# A minibinder against a ubiquitin-like domain

The surface this binder covers is a stretch of helix and its neighbouring loops, where exposed methionine and leucine side chains lie among charged ones. It belongs to a ubiquitin-like domain-containing protein from Sphaeramia orbicularis. All structures and binding outcomes here come from computation, and none from experiment.

Target sequence: MSTVHTLLRQPGGQQQLRVILPTSSEKVLDLCDNQEQMKKMTVMQVKKKITEQLIGPDTDLRLVFGTQTLEDLQLLSSYGIKHLSIIRTLLRVAGGTR

Starting binder, 91 residues: SKEEAREEMMGLIAEYIDYWIKKLKRIGSKDAKKLIKILADAKREILKTGEMERALDRALRRLDKAKIKDKRLKRKVRRMLRQAKRAAAAQ

Co-folded model of the target and the binder:
């Protein structure tokens, strides 16, 4: 591990995401305390944290990483999502989409 | 092993169903109560038999036949059941 890597963040440290809200503003979401916990985290758990902390419970969200819409029971790691990855959120539109 | 991965997926799907049951209980409508019964029965069948896809298919058929007035809620529950089924099929 080079000195540059040590100065930025320890791999086992706090894991966060950059969440783009439907309003287009960005918030940092604290997910968990270490990388081991991050590897086990599902999309469902992230949605729960977003709706509880940033937007409001019962909000029906679609999460997007790059071009991929995330499925609730998939691990974040299966999409290549890492510390400070950018996750975009969209409201599911009633009557306009399936 | 495949058996261990399957057991883990059964646990994840059960947790997902419980999460949705909690949301439906907060709504508390007559439609929500019907949906809770469908989800609870699917969870029970999965845990008892281990037949995740079969249980989820039955739940989807029950959902389609159910007289649910709240079409948005019906659509949300159909979507979650389909996501659970896709996760189960990946095993």
């Amino acid at each position: 591990m080079s000195t540059v890597h040590t100065l930025l963040r320890q791999p086992g440290g706090q894991q966060q995401l950059r969440v783009i809200l439907p309003t287009s503003s960005e918030k940092v979401l604290d997910l968990c305390d270490n990388q081991e916990q991050m590897k086990k985290m599902t999309v469902m758990q992230v949605k729960k944290k977003i709706t509880e902390q940033l937007i409001g419970p019962d909000t029906d969200l679609r999460l997007v990483f790059g071009t991929q819409t995330l499925e609730d029971l998939q691990l974040l790691s299966s999409y290549g999502i890492k510390h400070l990855s950018i996750i975009r959120t969209l409201l599911r539109v009633a009557g306009g989409t399936r | 092993s495949k058996e261990e991965a399957r057991e883990e997926m059964m646990g994840l799907i059960a947790e997902y169903i419980d999460y949705w049951i909690k949301k439906l209980k907060r709504i508390g409508s007559k439609d929500a109560k019907k949906l809770i019964k469908i989800l609870a029965d699917a969870k029970r069948e999965i845990l008892k038999t281990g037949e995740m896809e079969r249980a989820l298919d039955r739940a989807l058929r029950r959902l389609d036949k159910a007289k649910i007035k709240d079409k948005r809620l019906k659509r949300k529950v159909r979507r979650m059941l389909r996501q659970a089924k896709r996760a189960a099929a990946a095993q």

The binder meets the target with its helices 1 and 4. Each round mutates the parent sequence, meaning the best design so far, and is judged against it. Mutations always refer to the binder.

## Helix 1 and its neighbours

What do M10I and R26K do to the strength of the complex? Nothing notable is predicted, so the parent stays. Both sit in helix 1, where position 10 has no lasting target contact with either side chain. Lysine at 26 loses arginine's salt bridge to target D58, which suggests that this bridge contributes little.

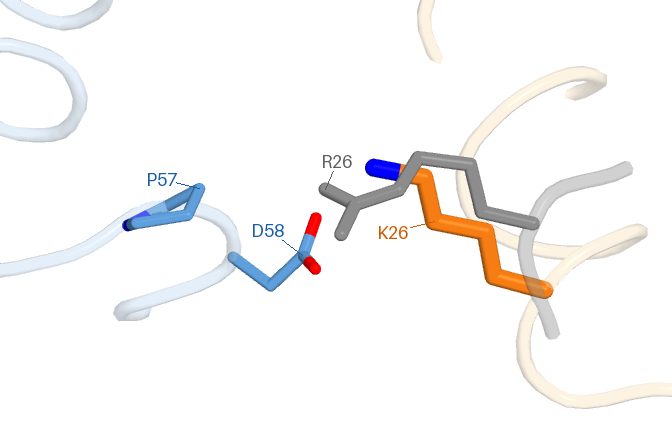
R26K beside target P57 and D58, with the old side chain gray, the new one orange and target residues blue. Here and below, any dashes link polar atoms that lie close in one sampled model; the text follows the consensus of the predictions, so the two can differ.

Does the Y16K and R26K variant bind better or worse than the parent? Far worse, by prediction. Binder Y16 lies against target M44, D72 and L73 and hydrogen-bonds to D72, whereas the variant cannot be reliably placed on the target. Since R26K is tolerated in the previous round, suspicion falls on Y16K.

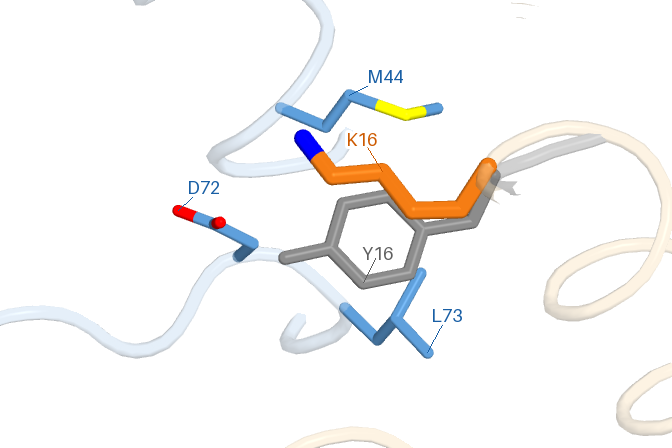
Y16K overlaid on the parent's pose, with target M44, D72 and L73.

How should Y16F with R86K rank against the parent? Far below it in predicted binding, with no dependable pose. Phenylalanine keeps the ring but lacks the hydroxyl that can bond to target D72, while R86K alters the helix 4 partner of target E71. This round cannot separate the two effects.

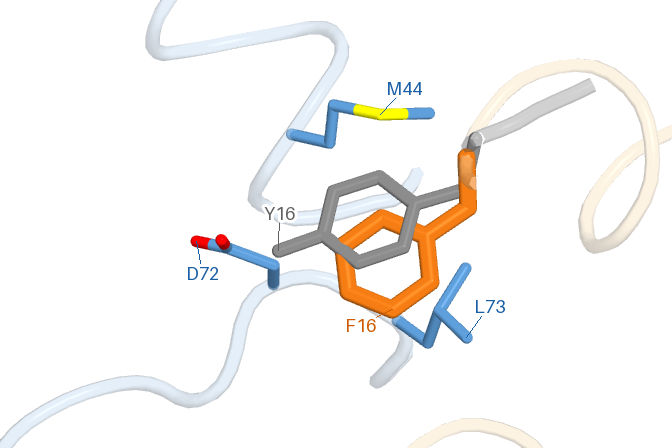
Y16F with target M44, D72 and L73.

Would Y16K with R79Y give a better binder? No, a far worse one is expected. In helix 4, R79 rests against target R92 despite their shared positive charge. Tyrosine would remove that repulsion, but with Y16 also gone the binder's placement is uncertain, and any benefit is hidden.

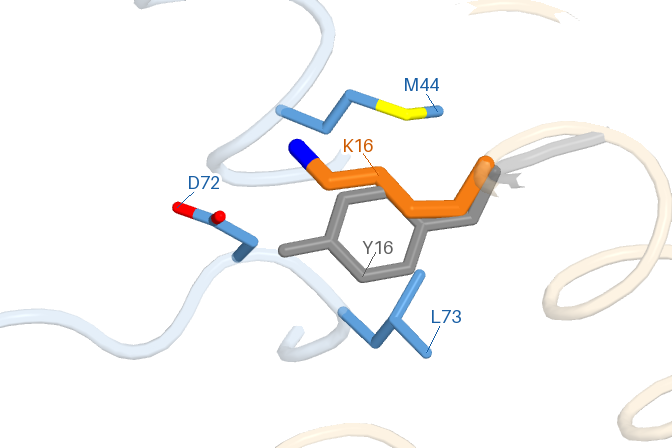
Y16K superimposed on the parent's pose, near target M44, D72 and L73.

What do E15S and A84L do to the complex? They greatly weaken its predicted binding, leaving no trustworthy arrangement. E15 in helix 1 leans on target M44, and A84 in helix 4 just grazes target L73. Serine may cover the methionine poorly, or leucine may crowd the interface.

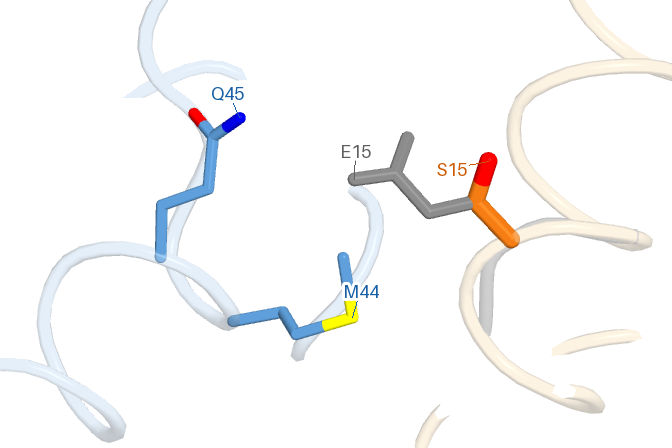
E15S laid onto the parent's pose, with target M44 and Q45.

Is binding better or worse with Y16K and Q83M? Worse; computed binding drops sharply, and no clear pose emerges. Besides losing Y16, the binder gives up Q83 in helix 4, which touches target E71 and D72 and hydrogen-bonds to the D72 backbone. Methionine cannot replace that bond, though its share of the loss is unknown.

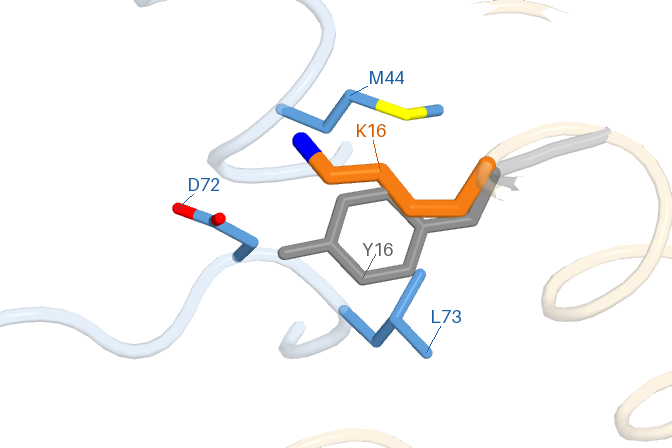
Y16K placed in the parent's pose, facing target M44, D72 and L73.

## Around target M44 and E71

Where does Y19Q rank against the parent? Below it in predicted binding. Y19 in helix 1 contacts target M44 and K48, while glutamine keeps only M44. The binder shifts, gaining salt bridges from its K22 and K23 to target D58 and D60, but losing the Y16 bond to target D72 and the R79 contact with target R92. A broad ring at 19 may help hold the helix in place.

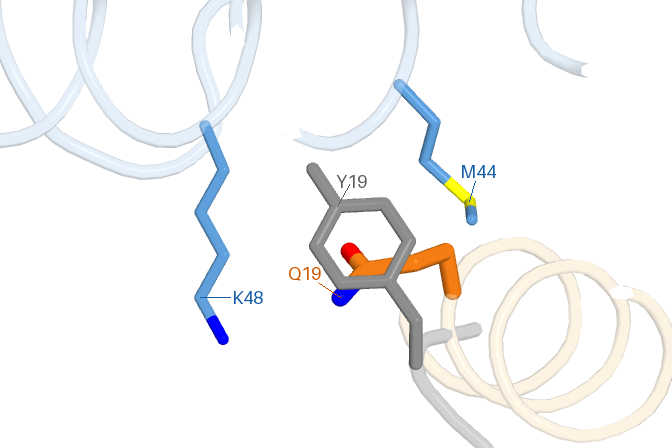
Y19Q with target M44 and K48.

Would ordering R86K alone give a better binder? No, a worse one is predicted. Lysine still forms a salt bridge with target E71, and binder R75 gains contact with target G95, so the contacts do not explain the drop. Arginine's flat, branched tip may simply suit the carboxylate better.

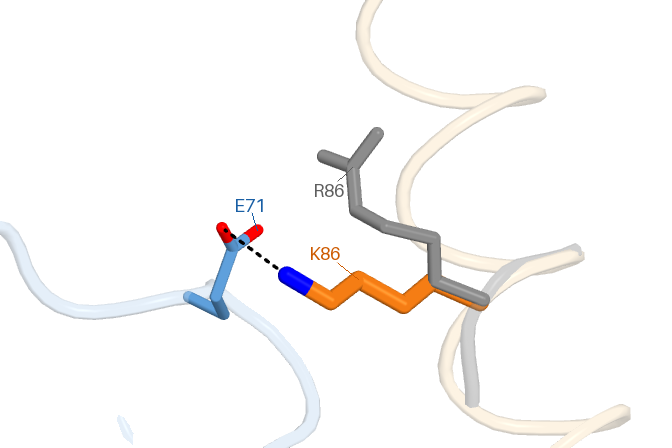
R86K opposite target E71.

What does Y16K alone do to the complex? It severely weakens modelled binding, and the binder has no reliable pose. This mutation is thus enough to account for the earlier large losses that include it. A flexible, charged chain is probably a poor substitute for a ring that covers target M44 and L73 while bonding to D72.

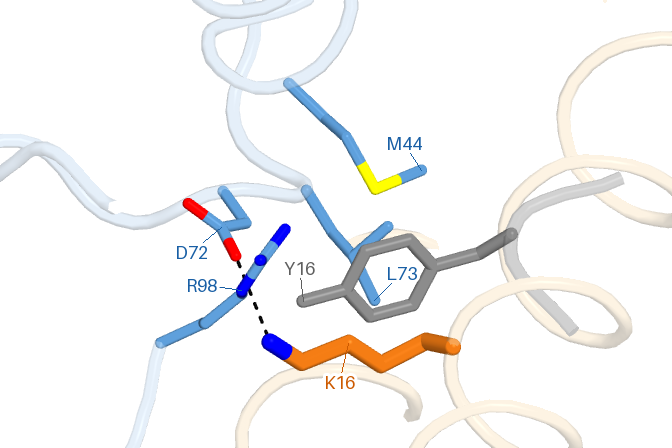
Y16K among target M44, D72, L73 and R98.

Does R86Q bind better or worse than the parent? Worse; predicted binding drops. The salt bridge to target E71 gives way to a glancing contact. Taken with the lysine result, this suggests that position 86 benefits from both the charge and the shape of arginine.

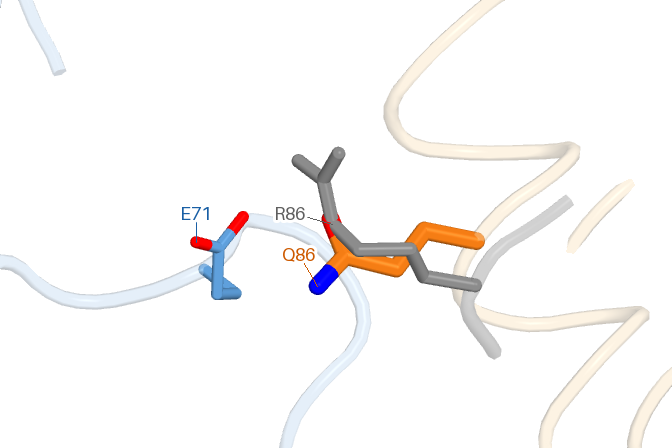
R86Q opposite target E71.

How should E15Y be ranked? Below the parent in computed binding. Tyrosine still meets target M44, and binder L12 now reaches target L73, but binder Y19 loses target K48. A second ring one helical turn away may disturb Y19.

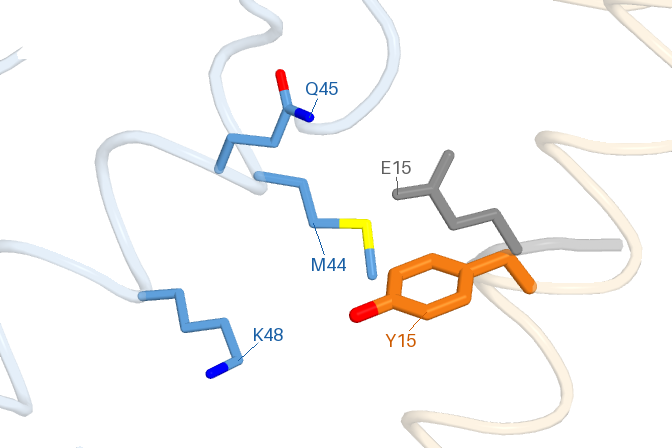
E15Y with target M44, Q45 and K48.

## Helix 4 and the target's loops

Would R26K with R72W give a better binder? No, an equivalent one is predicted, and the starting design remains the parent. R72 in helix 4 touches target A94, and tryptophan extends this to R92 and V93, while position 26 again loses target D58. Extra contact near the target's possibly flexible tail appears to bring little.

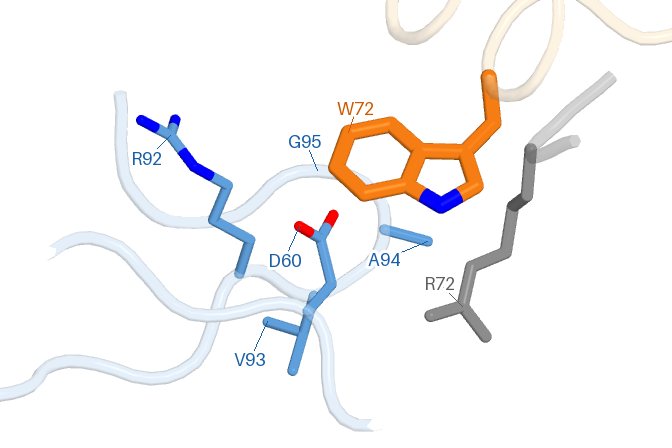
R72W with target D60, R92, V93, A94 and G95.

What do K76R and A87V, both in helix 4, do to the complex? They weaken it in the prediction. Arginine turns a simple contact with target D60 into a salt bridge but approaches the positive target R92, and valine keeps alanine's contact with target L73. The binder moves: its L12 and Q83 reach L73, but Q83 loses its bond to the target D72 backbone and R79 stops resting on R92. Repulsion or added bulk could be responsible.

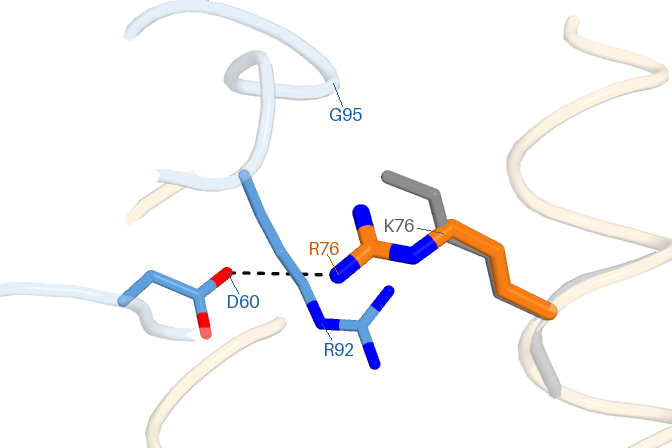
K76R with target D60, R92 and G95, the old binder laid onto the new pose.

Does Y16H with R86K bind better or worse? Far worse by computation, with no convincing pose. R86K costs less on its own, so histidine probably adds to the damage. Its smaller, more polar ring may fail to span target M44, D72 and L73 as tyrosine does.

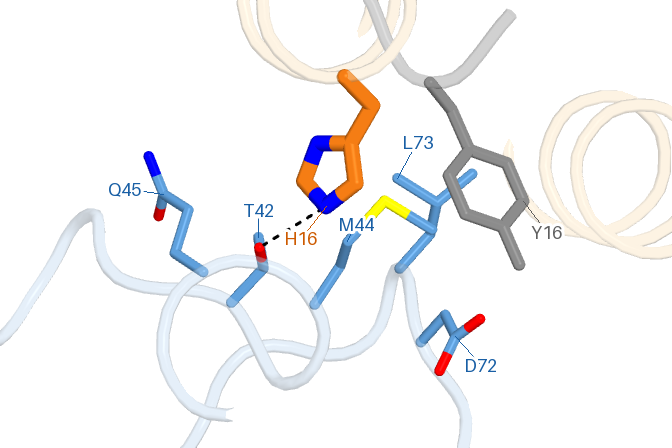
Y16H with target T42, M44, Q45, D72 and L73.

Where does K76S rank? Above the parent in predicted binding, so it becomes the new parent sequence. Lysine merely lies against target D60, whereas serine hydrogen-bonds to it. Binder L12 also gains contact with target L73, and binder K23 bonds to the backbone of target T59. A small, neutral side chain may let the helices settle without placing more positive charge near target R92.

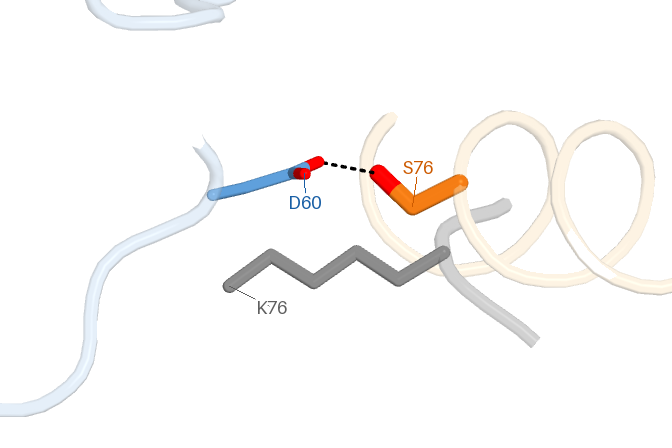
K76S beside target D60.

## Helix 1, from target L75 to K48

Would adding L12R and D64E give a better binder? No, an equivalent one is expected, and neither is kept. In the new parent, L12 of helix 1 touches target T42 and L73; arginine instead bonds to the L73 backbone and lies along target L75. Binder K23 loses its bond to target T59 and binder R72 leaves target A94, perhaps offsetting the gain. Position 64, in helix 3, makes no persistent contact either way.

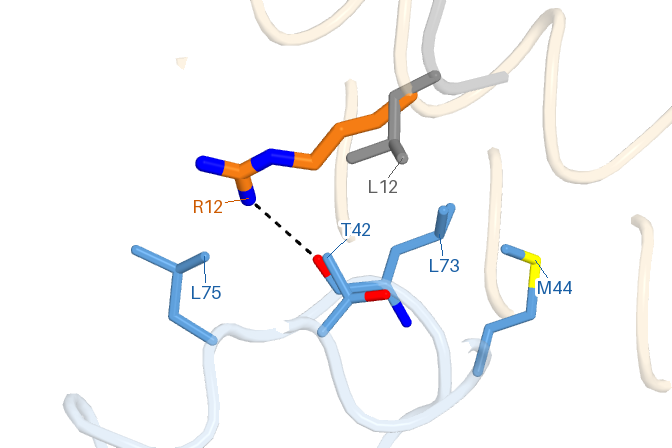
L12R with target T42, M44, L73 and L75.

What do L12R and Y19W do to the complex? They are predicted to strengthen it, and both are kept. Arginine retains target T42, reaches L75 and bonds to the L73 backbone, although binder K23 again loses its bond to target T59. Tryptophan holds target M44 and K48 and adds K47, plausibly because its larger ring covers more of their nonpolar carbons. The previous round hints that Y19W matters, but it is never tested alone, so the gain belongs to the pair.

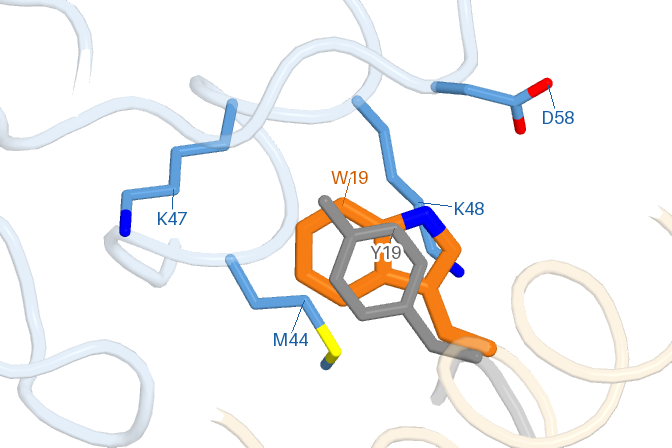
Y19W with target M44, K47, K48 and D58.

## The whole interface

The best design carries L12R, Y19W and K76S. It has a confidently modelled interface and is predicted to bind far better than the start.

Final sequence: SKEEAREEMMGRIAEYIDWWIKKLKRIGSKDAKKLIKILADAKREILKTGEMERALDRALRRLDKAKIKDKRLKRSVRRMLRQAKRAAAAQ

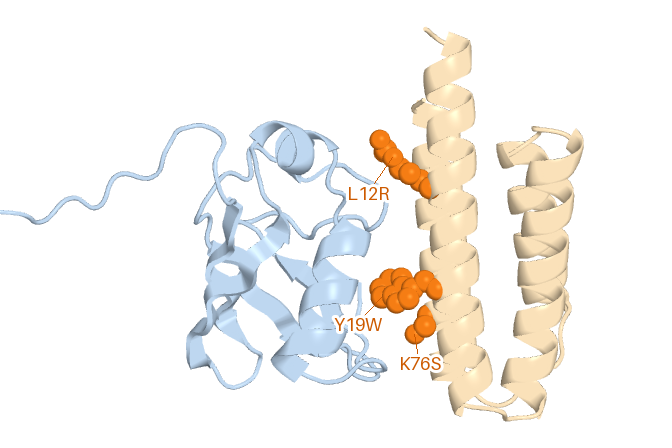
The final complex, target pale blue and binder pale orange, with the side chains changed by L12R, Y19W and K76S as orange spheres.

On binder helix 1, the predictions favor aromatic cover for target M44 and L73. Above all this means tyrosine at 16, which also bonds to target D72, supported by a large ring at 19. Tryptophan there does best when paired with arginine at 12. Glutamate is preferred at 15, where it touches target M44 and, in the final design, forms a salt bridge with target K48.

On helix 4, they favor a small hydrogen-bonding residue at 76 facing target D60, and arginine at 86 facing target E71. Binder R79, Q83 and A87 complete the contact, though none is tested alone, while positions 26 and 72 appear more tolerant. The predictions argue against replacing Y16 or R86, removing the ring at 19 or adding one at 15. Less certainly, they also argue against extra bulk at 76, 84 and 87.